Biochemist: The target is a beta-lactamase, or possibly one domain of it, from an unclassified Campylobacter: MRILLACVFMFIQIFADQSDITQEMSALEQGCKNSVAKDCYRLGIIFEMQKNQAKAAEYYNLGCELGNMSACHDFAIISLEIPDANKSKIGD

The starting antibody Fv is: VH: EVQLLESGPELVRLGASVKVSCKASGYTFTSFFMYWVKQSHGKSLEWIGYIFPRRGGTSYNQKFKGKATLTVDKSSSTAFMHLNSLTSEDSAVYYCARGLFYGRVPTEDMYWGQGTSVTVSS VL: DIVMTQAAPSVPVTPGESVSISCRSSKSLEDLFGNQELYWFLQRPGQSPQLLIYRASNRASGVPDRFSGSGSGTAFTLRISKVEAEDVGVYYCMQDEEVPLTFGGGTKLDVK

The two are predicted to dock like this:
Amino acid sequence: MRILLACVFMFIQIFADQSDITQEMSALEQGCKNSVAKDCYRLGIIFEMQKNQAKAAEYYNLGCELGNMSACHDFAIISLEIPDANKSKIGD
Amino acid sequence: EVQLLESGPELVRLGASVKVSCKASGYTFTSFFMYWVKQSHGKSLEWIGYIFPRRGGTSYNQKFKGKATLTVDKSSSTAFMHLNSLTSEDSAVYYCARGLFYGRVPTEDMYWGQGTSVTVSS
Amino acid sequence: DIVMTQAAPSVPVTPGESVSISCRSSKSLEDLFGNQELYWFLQRPGQSPQLLIYRASNRASGVPDRFSGSGSGTAFTLRISKVEAEDVGVYYCMQDEEVPLTFGGGTKLDVK
């Protein structure tokens, strides 16, 4: 727990400010729209780190449909944890 | 104690269908991917696809799309593979296998069924 | 599809010798976390496949330490030190980075 949180903070601090993260997310969203499966998966990771489980699940599912196996595994697990109200939005 | 028990050998006619079962025990069936793998005589292994039993989500090797259908019965902890429109090229041993991972975390091992021989007669 | 190539279809070996089995992929198998999504299986005669190595270098439960895996990117090696008679069978590499999962053609270890 504490080690994972420290790594997340160090990652954010390495990127220095919010505009860098926003630019990365915009580039990943474009890559994901262009069927780059790893970009969908990375975007899912970012949303999960921001505690947006619904968006994380959405992008994990897109990465999985595009053939990234790590995204398939993470989609499967996160879909176990999402409350019933959010499950209708994921499609699985 | 994890076990995957597949259904017995099948001898089927050209153009028929077959349904192979894979009964799982010794673990939480709904939390692991179930893979299906084909091995033609004297040849390498081919991945058919997976099913995630919690919600029935599937992924298929494009080569088997339209040929194989993967389903589960959660109440009996049983996975199924249905093969349609059988040809001689479908004659093979078919394995079910429980994936190694719970999410991103590897578990102790990957577990395989004993294999189901399917022979398509001309 | 990622093509997995095992250049040697068979390797003869005498018990007590060491052997290396090579596997190459047509695309990098490195995931976002630096894991090499490369797996080794042994299929003994008349048996189901058995996992030996996951993520290029980690032994599965119960696998003797004479089995070791190495490599990264597109080139991988399974090493078996002090081969024993029960090591006979066909060794397959497999990638789990992208769908469809694909296997190498296999390398038969012919233990004399």

Where do they meet?

Structural biologist: On a mostly helical surface that includes target K38, Y41, I45 and the stretch from G67 to L80. Numbering runs sequentially along each chain, and antibody residues are marked heavy or light. All structures and binding changes here are computed predictions, not observations.

Biochemist: The first step pairs light E97A with light L101M. Light E97 makes a salt bridge to target K38 and a backbone hydrogen bond to M69, which light L101 also touches. Is the variant a stronger binder?

Structural biologist: No, it's predicted to be far weaker, with no reliable pose. Alanine cannot form the salt bridge, a plausible cost, though the methionine may also contribute.

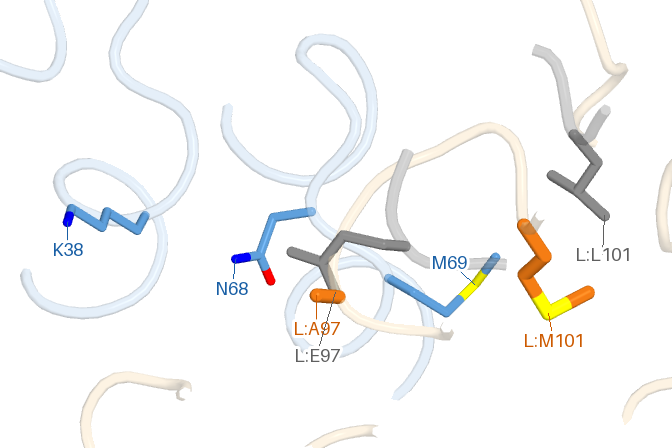
Light E97A and L101M near target K38, N68 and M69, with old side chains gray, new ones orange and target residues blue. Throughout, dashed lines are the polar contacts of just the one model drawn; the discussion ignores those that don't recur across predictions.

Biochemist: Next are light E30Q and V99N. Their backbones hydrogen-bond to target K38 and G67 respectively, and the valine rests against G67 and M69. Would swapping them in improve the working design?

Structural biologist: No, a large predicted setback, and the placement becomes uncertain. Perhaps asparagine is too polar beside M69, or the lost charge near K38 matters.

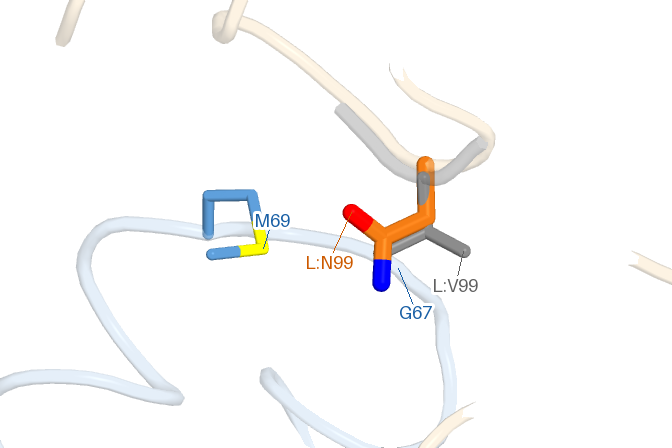
Light V99N, laid onto the earlier pose, with target G67 and M69.

Biochemist: Heavy F33 covers target M69, C72, H73 and A76, while light D96 grazes M69 and H73. Explain what heavy F33L with light D96L does.

Structural biologist: It impairs predicted binding. Heavy L33 holds only H73, and light L96 just brushes M69. Heavy R55 trades target D92 for a salt bridge with D84, and heavy Y102 leaves I77. Leucine probably cannot cover what the ring does.

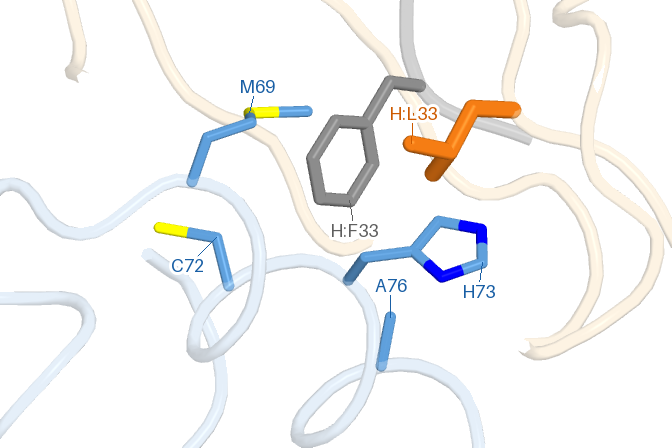
Heavy F33L with target M69, C72, H73 and A76.

Biochemist: Take heavy F33R, on that same patch, with light F33D, whose ring lies against target Y41 and I45. Does recognition improve?

Structural biologist: No, modelled recognition worsens sharply, and no convincing complex emerges. Both mutations put charges against largely nonpolar surfaces, where shedding water is likely costly.

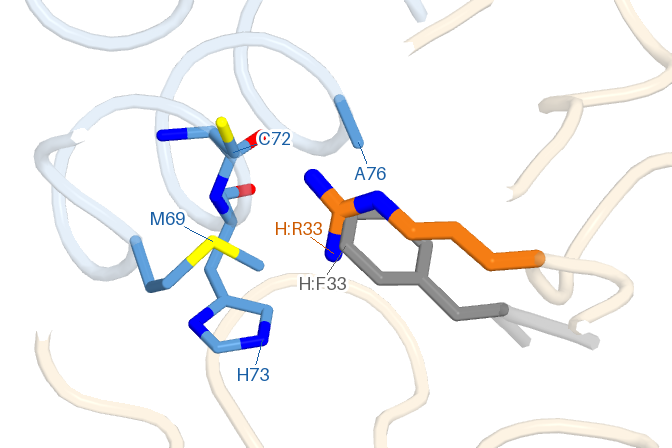
Heavy F33R with target M69, C72, H73 and A76.

Biochemist: Heavy Y50 touches target M69 and C72, and light L32 nestles against K38, Y41 and R42. What would you anticipate from heavy Y50L plus light L32R?

Structural biologist: A steep predicted decline, without a dependable pose. Target K38 and R42 may repel the arginine, and leucine may not replace the tyrosine's broad face.

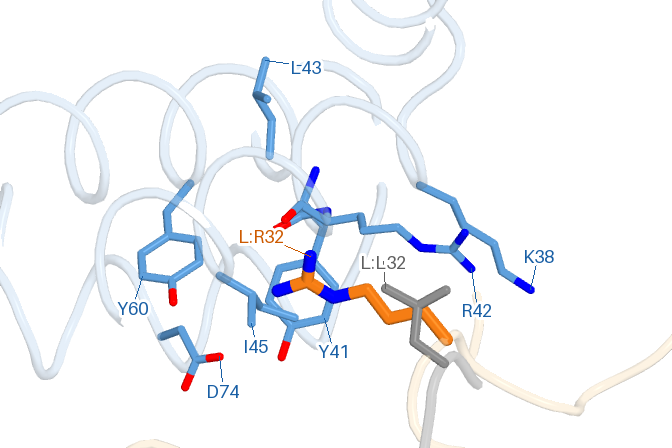
Light L32R, laid onto the earlier pose, with target K38, Y41, R42, L43, I45, Y60 and D74.

Biochemist: Now heavy F33I changes the ring over the target M69 patch, and light D31G removes a side chain skimming K38 and S70. Is this a stronger binder?

Structural biologist: No, it's computed to be weaker. Isoleucine keeps only target H73, as leucine does, and the glycine makes no lasting contact. That suggests hydrophobicity alone is insufficient at heavy 33.

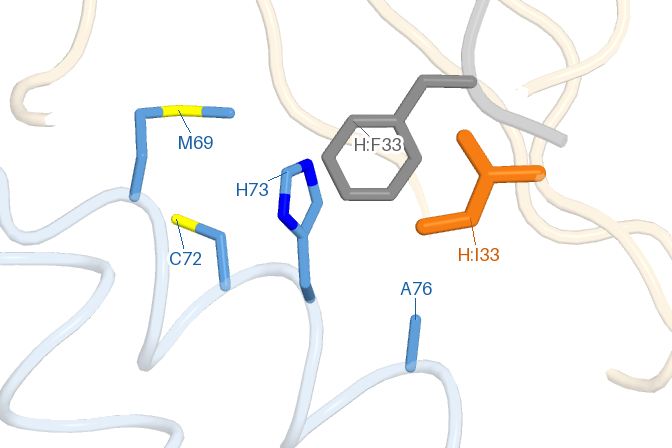
Heavy F33I with target M69, C72, H73 and A76.

Biochemist: Heavy F33A alters that ring too, alongside heavy R55K. The arginine hydrogen-bonds to the backbone of target S79 and lies against S79, K87 and D92. Would this swap be an improvement?

Structural biologist: No, a major setback in the prediction, with no settled pose. Alanine presumably leaves the M69 patch uncovered, and lysine's own effect can't be separated out.

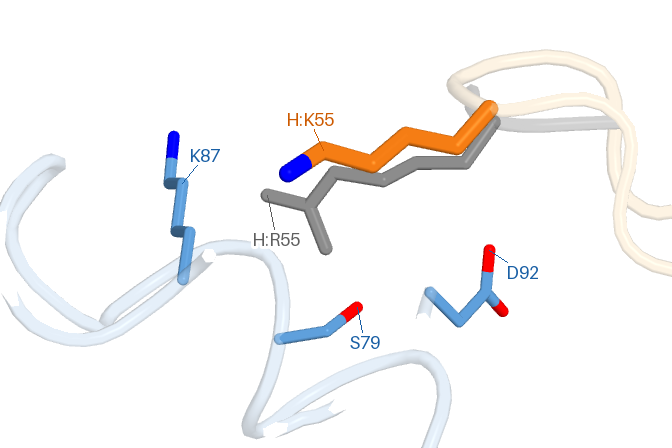
Heavy R55K, laid onto the earlier pose, with target S79, K87 and D92.

Biochemist: Explain heavy R55I with heavy G99D. The arginine has those contacts around target S79, and the glycine has no stable ones.

Structural biologist: They leave predicted binding about unchanged, so neither is kept. Isoleucine only grazes target F75, while the aspartate hydrogen-bonds to H73. Heavy Y35 gains contact with M69 as light V99 loses it. Gains may offset losses, or the arginine may contribute little, sitting near positively charged K87.

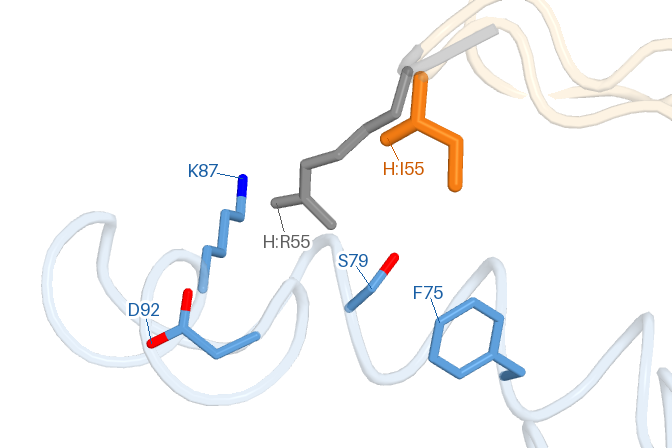
Heavy R55I with target F75, S79, K87 and D92.

Biochemist: Heavy F52 leans on target A76, and light F33 on Y41 and I45. Do heavy F52W and light F33E improve recognition?

Structural biologist: No, it's predicted to worsen greatly, and the pose is unresolved. Tryptophan could be too bulky, but both variants with an acid at light 33 fare badly, hinting that this spot needs nonpolar contact.

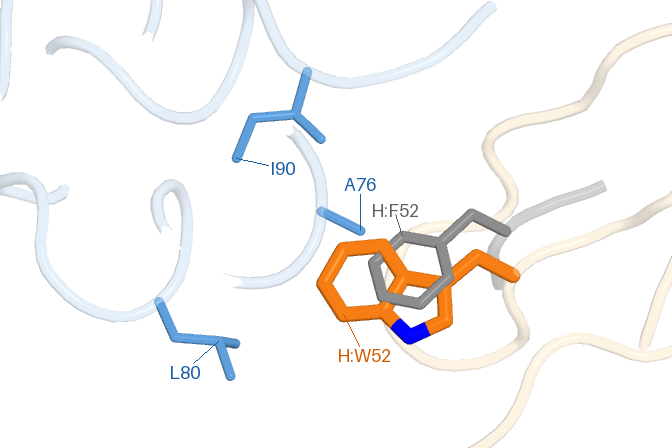
Heavy F52W with target A76, L80 and I90.

Biochemist: What would you anticipate from heavy F52Y, again at target A76, with light L32M, replacing the leucine against K38, Y41 and R42?

Structural biologist: A decline in predicted binding. Tyrosine still meets target A76, and methionine keeps Y41 and R42 while exchanging K38 for I45. Such similar contacts don't clearly explain the drop.

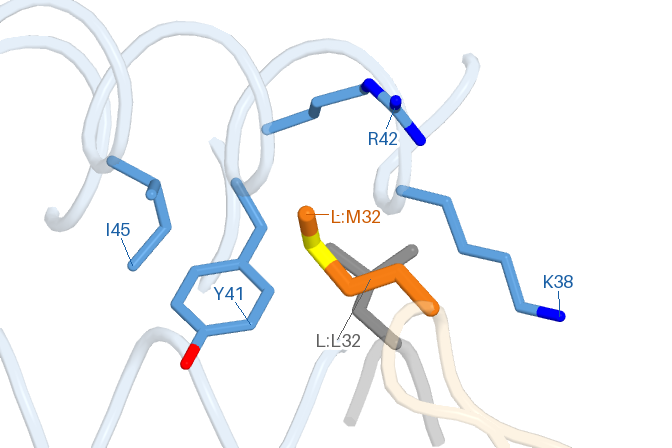
Light L32M with target K38, Y41, R42 and I45.

Biochemist: Light D31 brushes target K38 and S70, and light E98 brushes G67 and M69. Do light D31Y and E98L make a stronger binder?

Structural biologist: No, a far weaker one is predicted, with no trustworthy placement. Those faint contacts hardly account for it. The acids might attract target K38 from a distance or help shape their loops.

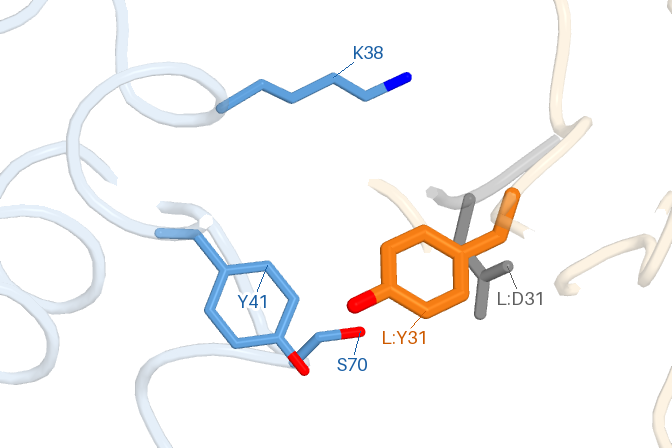
Light D31Y, laid onto the earlier pose, with target K38, Y41 and S70.

Biochemist: Heavy F33N replaces the ring over target M69, C72, H73 and A76, and heavy Y102I replaces the one against I77. Would they improve the working design?

Structural biologist: No, a severe computed setback, leaving the binding geometry in doubt. Removing both rings probably costs too much packing along this helix.

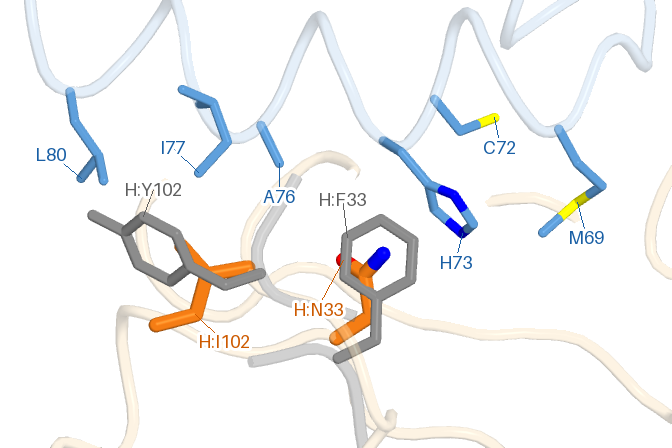
Heavy F33N and Y102I with target M69, C72, H73, A76, I77 and L80.

Biochemist: Explain light D96M with light V99M. The aspartate skims target M69 and H73, and the valine touches G67 and M69, with a backbone hydrogen bond to G67.

Structural biologist: They enhance predicted binding, and this becomes the working design. Light M96 settles against target M69. Light M99 keeps the valine's contacts and also reaches C64 and C72. Heavy Y35 joins in at M69, although heavy R55 loses K87 and D92. Long, flexible, nonpolar side chains seem to enclose M69 better, but the credit can't be divided.

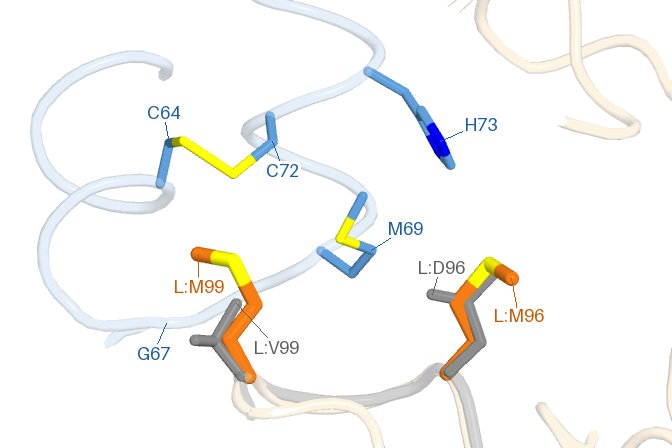
Light V99M and D96M with target C64, G67, M69, C72 and H73.

Biochemist: Neither heavy S31 nor heavy G57 makes steady contact with the target. Do heavy S31I and G57L improve recognition?

Structural biologist: Yes, modelled recognition improves, and both join the working design. The leucine lies against target F75 and A76, while the isoleucine just reaches L80. Covering more hydrophobic surface is the likely benefit, although neither mutation appears alone.

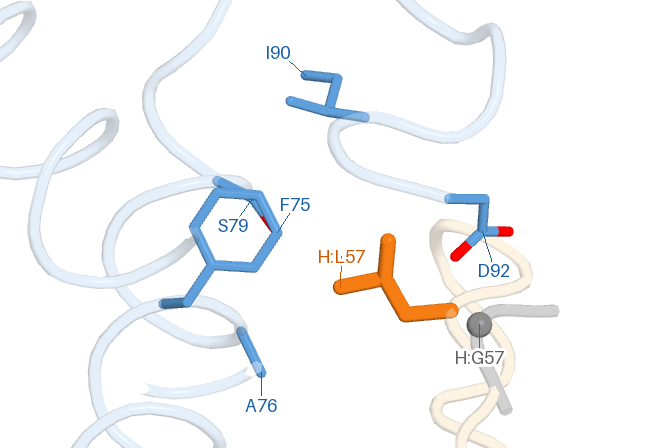
Heavy G57L with target F75, A76, S79, I90 and D92.

Biochemist: Heavy F101 rests on target H73, and light M96 on M69. What would you anticipate from heavy F101H with light M96W?

Structural biologist: A predicted decline, so the working design stands. Histidine keeps target H73, tryptophan spreads across M69, S70 and H73, and heavy G103 gains a backbone hydrogen bond to H73. But heavy F33 loses M69 and C72, and heavy Y35 loses M69. The tryptophan may crowd its neighbors, or histidine may pack less well.

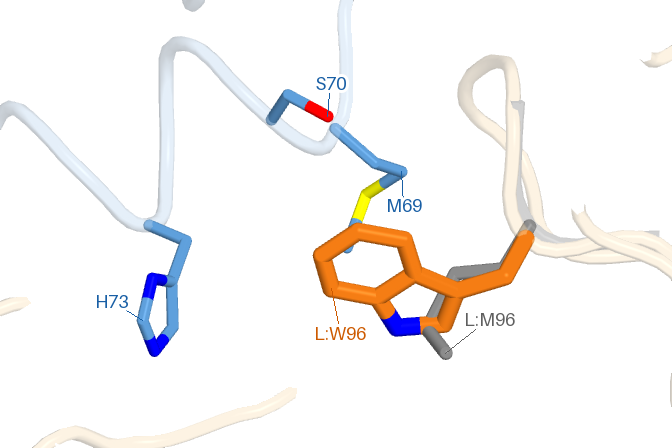
Light M96W with target M69, S70 and H73.

Biochemist: Which design is best overall?

Structural biologist: The one with light D96M and V99M plus heavy S31I and G57L. It has a confidently modelled interface and is predicted to bind far better than the start: VH: EVQLLESGPELVRLGASVKVSCKASGYTFTIFFMYWVKQSHGKSLEWIGYIFPRRGLTSYNQKFKGKATLTVDKSSSTAFMHLNSLTSEDSAVYYCARGLFYGRVPTEDMYWGQGTSVTVSS VL: DIVMTQAAPSVPVTPGESVSISCRSSKSLEDLFGNQELYWFLQRPGQSPQLLIYRASNRASGVPDRFSGSGSGTAFTLRISKVEAEDVGVYYCMQMEEMPLTFGGGTKLDVK

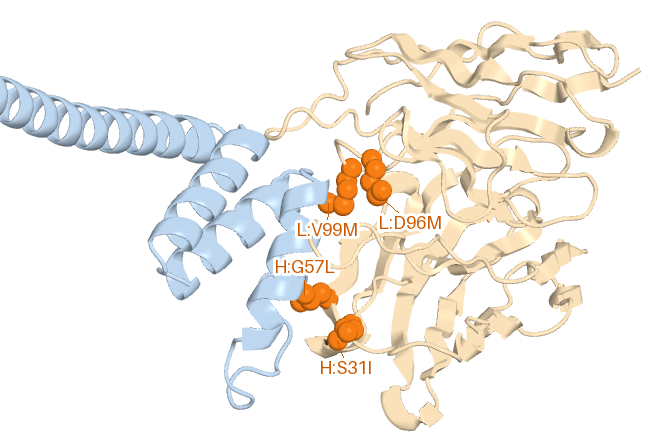
The final complex, with the target pale blue, the antibody pale orange and side chains that differ from the start as orange spheres.

Biochemist: So what does this target want?

Structural biologist: The predictions favor close nonpolar packing around target M69 and C72, from rings at heavy 33 and 50, methionines at light 96 and 99, heavy Y35 and light L101. Along the helix, they favor heavy F101 on target H73, heavy Y102 on I77, and heavy F52 and L57 around F75, A76 and L80. Light L32 and F33 cover the target Y41 patch.

Polar contacts complete the modelled interface. Light E97 pairs with target K38, heavy R104 pairs with E48 and D74, and light-chain backbone bonds reach K38, G67 and M69.

Because mutations come in pairs, individual rules are inferences. Still, the predictions argue against replacing heavy F33, putting charges at light 32 or 33, removing the acids near target K38, or adding bulk that displaces existing packing. They favor extending hydrophobic side chains onto uncovered surface while the central aromatic contacts stay in place.